# Shaping a minibinder for a Dysgonomonas peptidase C39 protein

The target is a peptidase C39 domain-containing protein from Dysgonomonas.

Target sequence, which may cover just one domain: MKASHFYIVNLVSSFLSARNIVHNRNVLKVQYEFEPKKSSIVTIANLLKDYDLQSRTYLADFDTLQKERKNAFLHLRISDGRFVMLKNISTDGNVTFFDPVINKNIQISKPAFLKLWSNVVIYSNESVVKSSNKKCEKVRS

Starting minibinder: MLRAVPIFDKENPDRVLYLIAQDDDGRIYLVDAKTGESVEIDPKTGDLEKVAEESAERLNREQ

The predicted pose of the binder on its target:
Amino acid sequence: MKASHFYIVNLVSSFLSARNIVHNRNVLKVQYEFEPKKSSIVTIANLLKDYDLQSRTYLADFDTLQKERKNAFLHLRISDGRFVMLKNISTDGNVTFFDPVINKNIQISKPAFLKLWSNVVIYSNESVVKSSNKKCEKVRS
Amino acid sequence: MLRAVPIFDKENPDRVLYLIAQDDDGRIYLVDAKTGESVEIDPKTGDLEKVAEESAERLNREQ
């Protein structure tokens, strides 16, 4: 399996593993194959819902990201754009992220990160069992 | 882990085409951002920012 072909599966699997959530990579792959928009926020959100994780997407700045760096996926301008998993931001501002295409943790400087990051972040946390209403959310299409 | 410096496309400055990366053993690579494939390089300096700057100039001239 080429990493670029199924990178969203690799990304989500790495995220679940980092949270000690038991999962089967082949199940994720099958679920991924049913998604109409393969490399999208919607696909990430849908895959995570099966593990009781709710995703929220924001436009953020670096100060916000530095304060809330856990459980985050980032959209980076690598190639035609892709999602990666934030691992750490050092006190010097160096950013480490997992790139599921390269299949390695990558560390870059803050100035490089600020040029690379689209300012889109997805936070995924355990769902608060619903009480109500979600706003109208058309993420499954 | 790879410590890296991105190389942006001059024609589309919102887009990274390559990374100059160094592994924990000190080896330096040119990484294709789209495929993740890498080629080890032997630059004159270990300063990744300088290597990236020089590589970017060559790659952009060759486009």
């Amino acid at each position: 399996m080429k990493a670029s072909h199924f990178y969203i599966v690799n990304l989500v699997s790495s995220f679940l593993s980092a949270r000690n959530i038991v999962h089967n990579r082949n199940v994720l792959k099958v679920q991924y194959e049913f998604e109409p928009k393969k490399s999208s926020i919607v696909t990430i959100a849908n895959l995570l819902k099966d593990y009781d994780l709710q995703s929220r997407t924001y436009l953020a700045d670096f100060d916000t990201l530095q304060k809330e760096r856990k459980n985050a996926f980032l959209h980076l301008r690598i190639s035609d754009g892709r999602f990666v998993m934030l691992k750490n931001i050092s006190t010097d501002g160096n950013v480490t992220f997992f790139d599921p295409v390269i299949n390695k943790n990558i560390q870059i400087s803050k100035p490089a990160f600020l040029k690379l990051w689209s300012n889109v972040v997805i936070y995924s946390n355990e769902s608060v069992v619903k009480s109500s209403n979600k706003k109208c959310e058309k993420v499954r299409s | 882990m790879l410590r890296a410096v991105p190389i942006f496309d001059k024609e589309n400055p919102d887009r990274v085409l390559y990374l100059i990366a160094q592994d924990d053993d000190g080896r330096i690579y040119l990484v294709d951002a789209k495929t993740g494939e890498s080629v080890e390089i032997d630059p004159k300096t270990g300063d990744l920012e300088k290597v990236a700057e020089e590589s970017a100039e060559r790659l952009n001239r060759e486009q």

All structures and binding effects here are model predictions, not experimental findings.

## The first strand and nearby residues

Step 1 makes the change A4K in the starting binder, our current lead. A4 sits in the binder's first strand, where its backbone hydrogen-bonds to that of target Q107. The predicted effect on binding is strongly negative. The model can no longer place the binder reliably, perhaps because a long, charged lysine fits poorly where the two backbones meet.

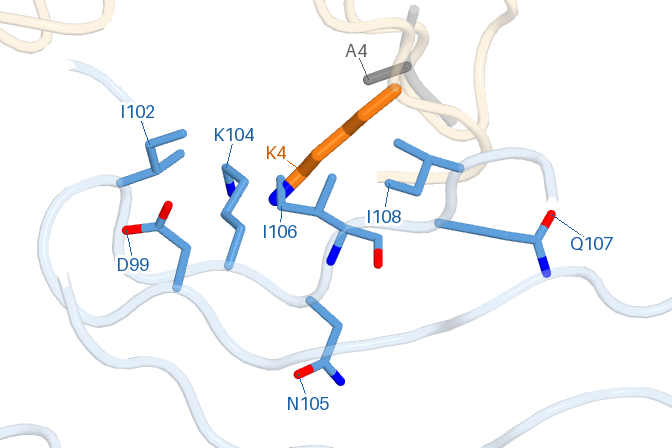
A4K laid onto the lead's pose, with the old side chain gray, the new one orange, and target residues including I102, I106 and Q107 blue. Throughout, dashed lines are the polar contacts of just the one model drawn; the discussion ignores those that don't recur across predictions.

Step 2, A4Q/D14H, changes the same alanine along with a binder loop residue that grazes target R77. With this pair built in, the target is expected to find the binder a much looser partner. No clear binding arrangement emerges. Glutamine may also be too large for position 4, though D14H could share the blame.

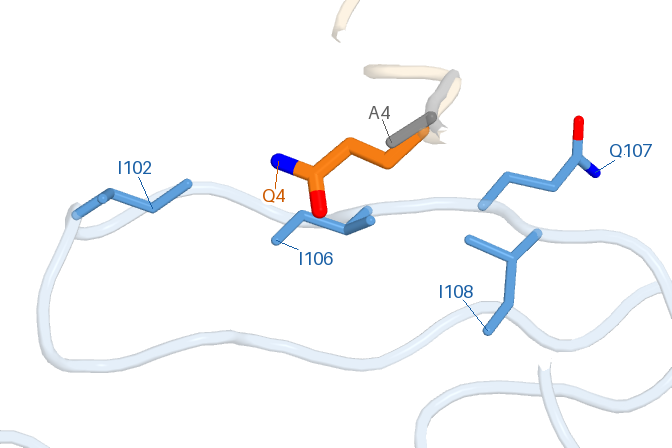
A4Q beside target I102, I106, Q107 and I108.

Step 3 is F8R/L19I. Binder F8 rests against K115 and L116 on a target helix, while binder L19, in the second strand, only brushes target I102. The predicted call: binding is sharply reduced. The binder's placement becomes uncertain. Arginine would trade an aromatic ring for a positive charge beside a target lysine, a plausible cost that cannot be separated from L19I.

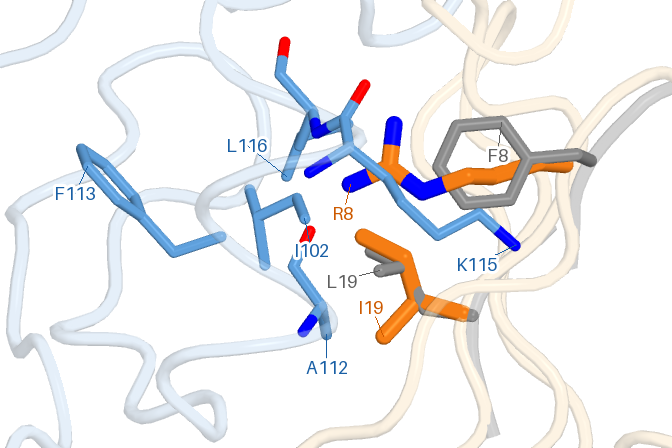
F8R/L19I laid onto the lead's pose, near target I102, K115 and L116.

Step 4 tries A4M, returning to the alanine bonded to target Q107. In the prediction, this variant falls far short of the current lead. Methionine keeps the backbone bond and reaches target I102 and I106, but binder V31 loses its own contact with I102. Charged, polar and hydrophobic replacements have all fared badly, which suggests that position 4 needs to be small.

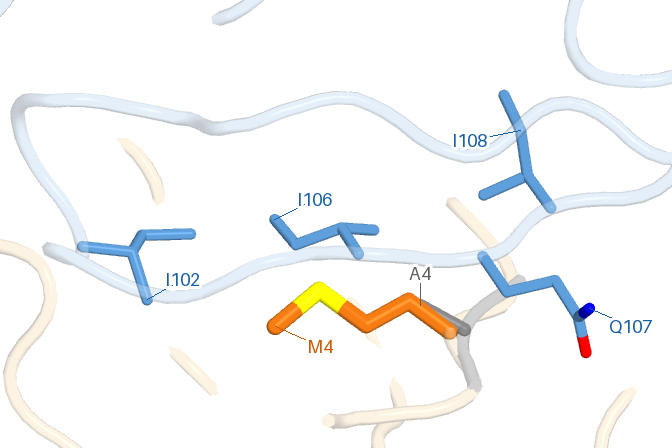
A4M among target I102, I106, Q107 and I108.

Step 5, M1Q, changes the binder's first residue, which lies against target N105 and Q107. Modelled binding deteriorates badly, and no dependable complex forms. Glutamine is close to methionine in length, so the loss of nonpolar surface may be what matters.

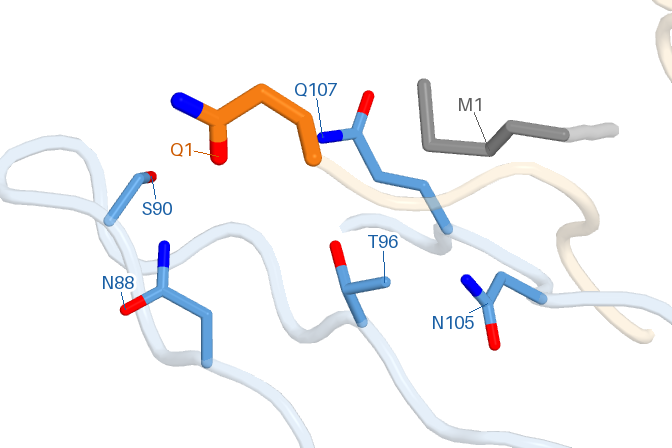
M1Q laid onto the lead's pose, near target T96, N105 and Q107.

Step 6, M1S/K34Y, replaces that methionine and a binder loop lysine that leans on target S79. The computed effect is strongly negative. The model finds no convincing fit, consistent with a need for methionine's packing, although the tyrosine may contribute. The starting design remains the lead.

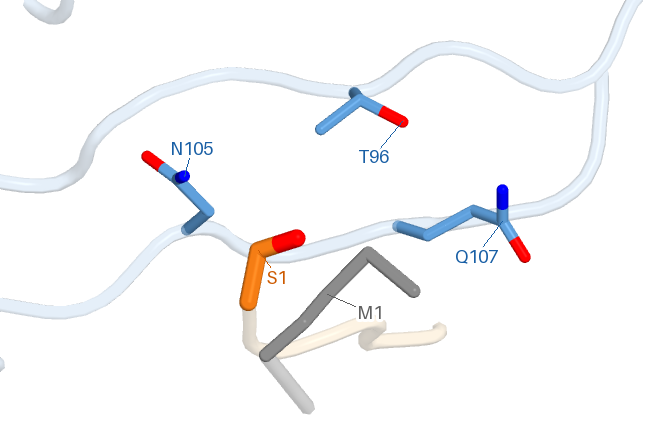
M1S laid onto the lead's pose, with target T96, N105 and Q107.

## The strands facing target I102, I106 and A112

Step 7 is V31I, in the binder's third strand, where valine touches target I102. With isoleucine there, the target is predicted to find the binder a tighter partner, and this becomes the current lead. I31 meets the same target residue. Its extra carbon probably fills the hydrophobic contact better while keeping the branched shape that suits a strand.

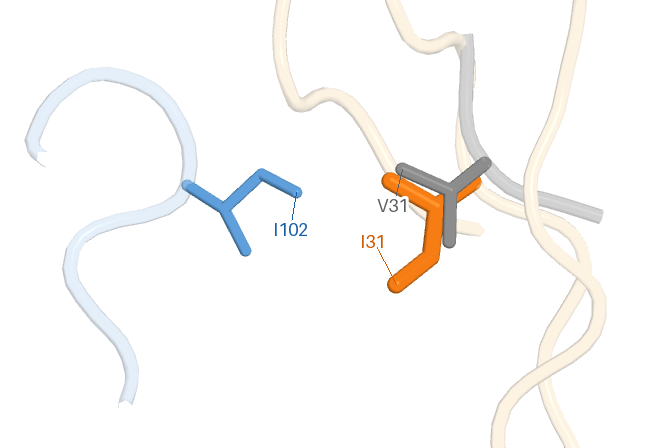
V31I next to target I102.

Step 8 is L2H/I31H. Binder L2 lies against target K104 and I106 and makes backbone hydrogen bonds with target N105 and Q107, while binder I31 covers target I102. The model's call is much weaker binding. It cannot settle on a placement, possibly because polar histidine rings are poor substitutes at these nonpolar contacts.

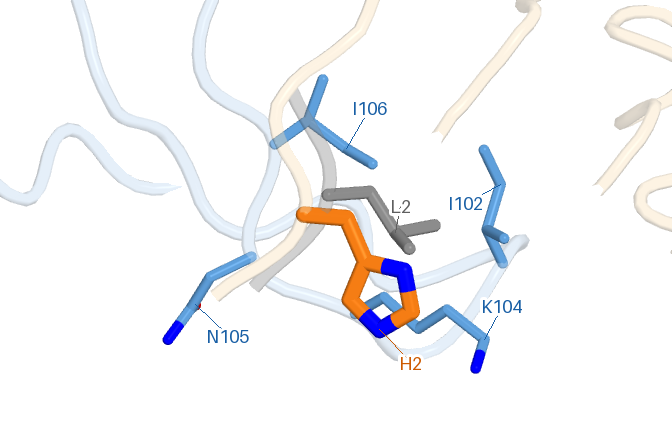
L2H beside target I102, K104, N105 and I106.

Step 9, P6N/T35K, changes a first-strand proline that sits against target A112 and a loop threonine that skims target V101. The variant's predicted binding underperforms the current lead by a wide margin. There is no trustworthy complex to inspect, but losing proline's compact, rigid ring is one possible cause.

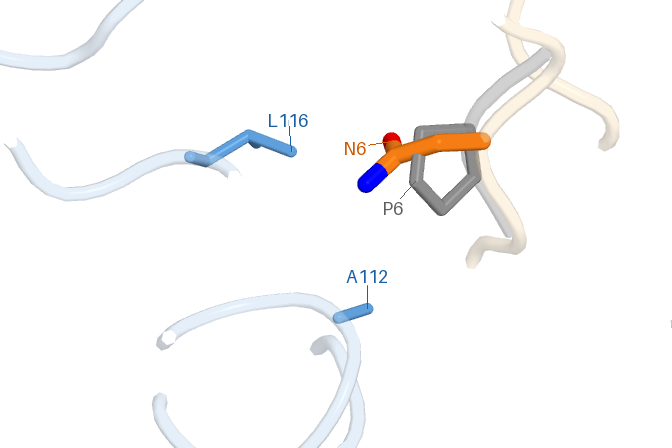
P6N laid onto the lead's pose, with target A112 and L116.

## Around the target's S79 loop and L116 helix

Step 10 is E11S/K34N, both in binder loops. E11 has no lasting contact with the target, and K34 rests on target S79. Predicted binding improves, and both changes join V31I in the lead. Binder N34 hydrogen-bonds to target S79 and, through its backbone, to target R82. A short amide seems well suited to this polar patch, though E11S could also help.

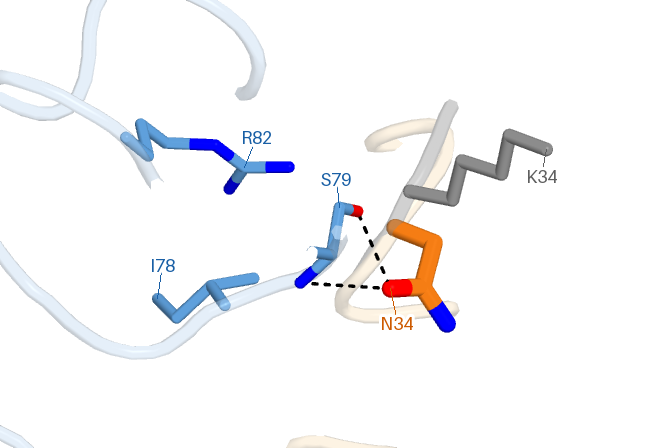
K34N with target I78, S79 and R82.

Step 11, V16A, shortens a binder loop residue that, in the current lead, nestles against target I78 and L116. The modelled effect is strongly negative. The binder has no well-defined position on the target, which suggests that this particular lead relies on valine there.

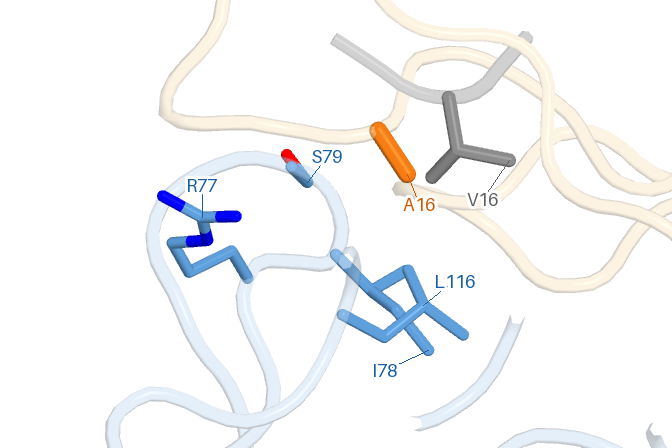
V16A near target R77, I78, S79 and L116.

Step 12, L2D/F8Y, alters the leucine touching target K104 and I106 and the phenylalanine touching target K115 and L116. With both installed, the binder is expected to be a far looser partner. No reliable complex is found. Aspartate brings charge to a nonpolar contact and tyrosine adds a hydroxyl that may be hard to bury, so either could be responsible.

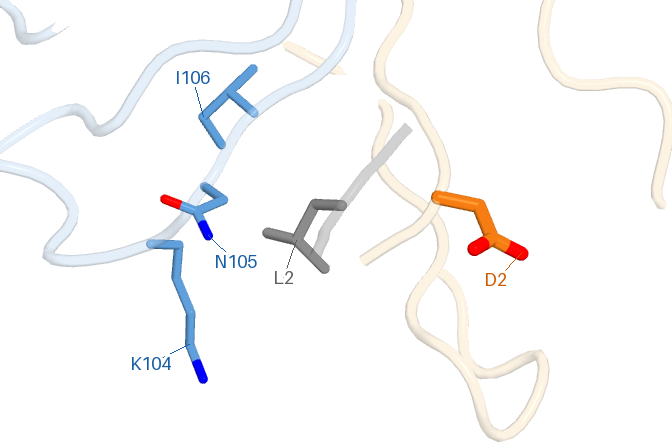
L2D laid onto the lead's pose, with target K104, N105 and I106.

Step 13 is N34K/S55T. Binder N34 bonds to target S79 and R82, while S55, in the binder's helix, makes no steady target contact. The prediction is reduced binding, so the lead stands. The restored lysine only grazes target S79, R82 and V101. Meanwhile, binder V16 gains a backbone bond to target S79 but loses its contact with target I78. The loss of asparagine's hydrogen bonds is a likely cause, in keeping with step 10.

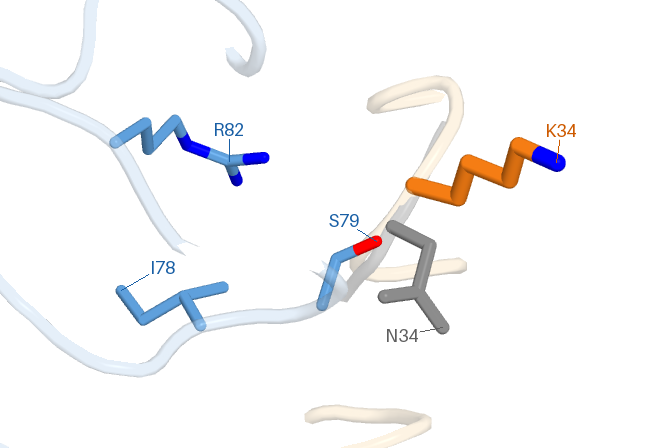
N34K with target I78, S79 and R82.

## The first strand and the loop that follows it

Step 14, L2M/V16D, changes the leucine on target K104 and I106 and the valine on target I78 and L116. The variant's computed binding trails the current lead badly. Binder M2 keeps the backbone bonds and the target K104 contact but loses I106, and binder D16 holds nothing steadily. New contacts from binder P6 to target I108 and binder L17 to target I78 apparently fail to compensate. A charge probably sits poorly between hydrophobic neighbors, though M2 may cost something too.

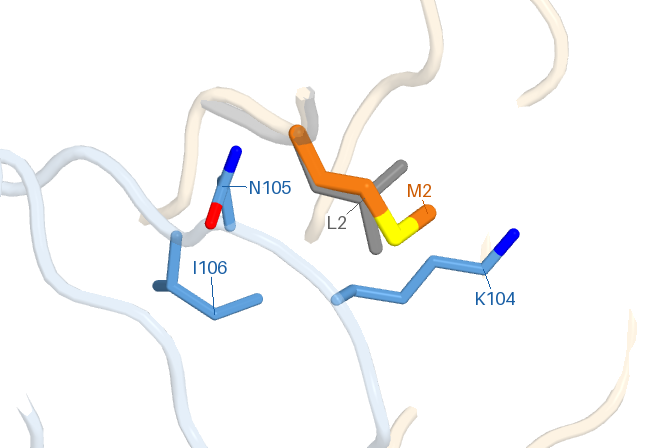
L2M beside target K104, N105 and I106.

Step 15, L2I/P6Y, changes the same leucine and the proline against target A112. Modelled binding deteriorates sharply. Binder I2 keeps the backbone bonds and target K104 but also loses I106, binder Y6 meets target L116 instead of A112, and the whole binder shifts. The bulky ring may push it out of place, or isoleucine's different branching may spoil the fit.

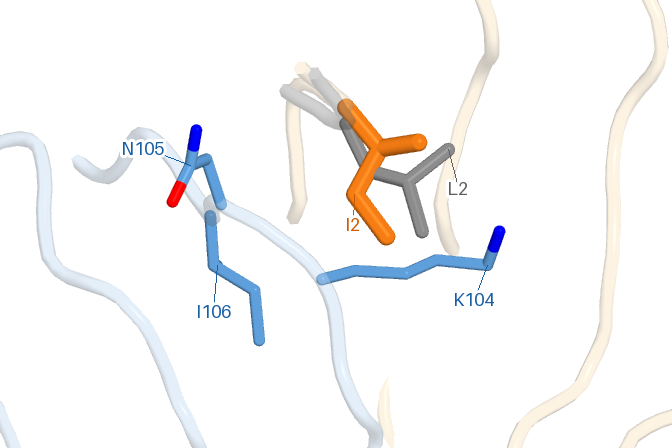
L2I beside target K104, N105 and I106.

Step 16 makes the single change P6W, again at the contact with target A112. The predicted effect is strongly negative, and the model cannot dock the binder with any certainty. Tryptophan is probably too large. Since the variant carrying the smaller asparagine also suffered, proline's shape and nonpolar character may count as well.

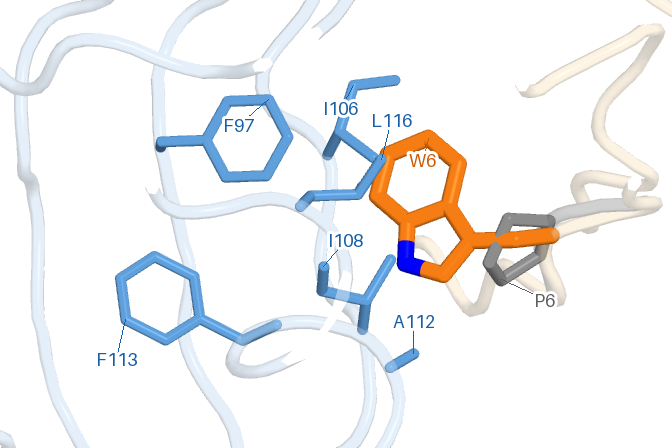
P6W laid onto the lead's pose, near target I108, A112, F113 and L116.

Step 17, V16A/S55T, combines changes to the valine touching target I78 and L116 and the helix serine that has no steady target contact. With this pair, the target is predicted to find the binder a tighter partner, and it becomes the lead. Binder A16 makes backbone-to-backbone hydrogen bonds with target R77 and S79. Binder P6 gains contact with target L116 and binder R15 with target S79, while binder N34 loses its backbone bond to target R82.

A smaller side chain may let the two loops draw together, yet V16A alone did badly on the same lead in step 11. S55T is the only difference, and the contacts do not explain its influence, since T55 has no steady contact with the target either.

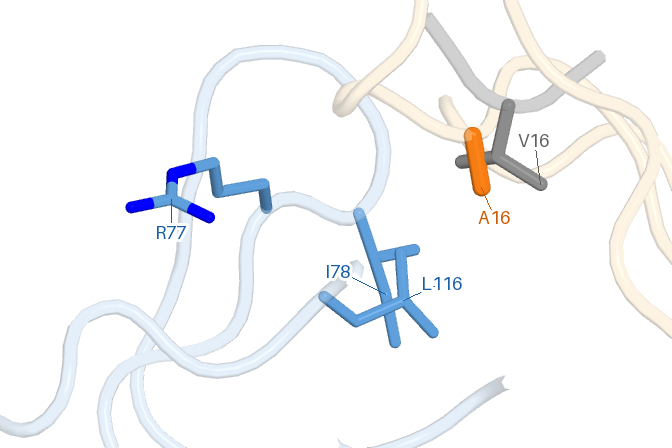
V16A with target R77, I78 and L116.

## The whole interface

The best design carries E11S/V16A/V31I/K34N/S55T. It is predicted to bind far better than the start, with a confidently modelled interface.

Final sequence: MLRAVPIFDKSNPDRALYLIAQDDDGRIYLIDANTGESVEIDPKTGDLEKVAEETAERLNREQ

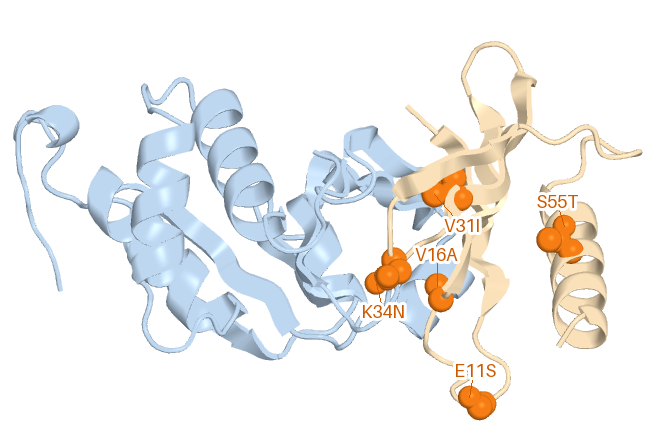
The final complex, with the target pale blue, the binder pale orange, and side chains that differ from the start as orange spheres.

The predictions favor a binder whose first strand pairs with the backbone of target N105 and Q107. Along that stretch of the binder, they prefer methionine at 1, a leucine at 2 that reaches target I106, and a small alanine at 4, followed by proline at 6 and phenylalanine at 8 against the target helix at A112, K115 and L116. At binder position 31, isoleucine suits target I102 better than valine does.

At the target loop around S79, the predictions favor polar contacts: a hydrogen-bonding asparagine at binder position 34, and backbone bonds from alanine at 16, which pays off only alongside threonine at 55. Binder R15 adds a salt bridge to target D80, though no step tests it. The changes to avoid, by these predictions, are extra bulk at binder positions 4 and 6, and polar or charged side chains at 1, 2, 8, 16 and 31, bearing in mind that most of the latter were tried only in pairs.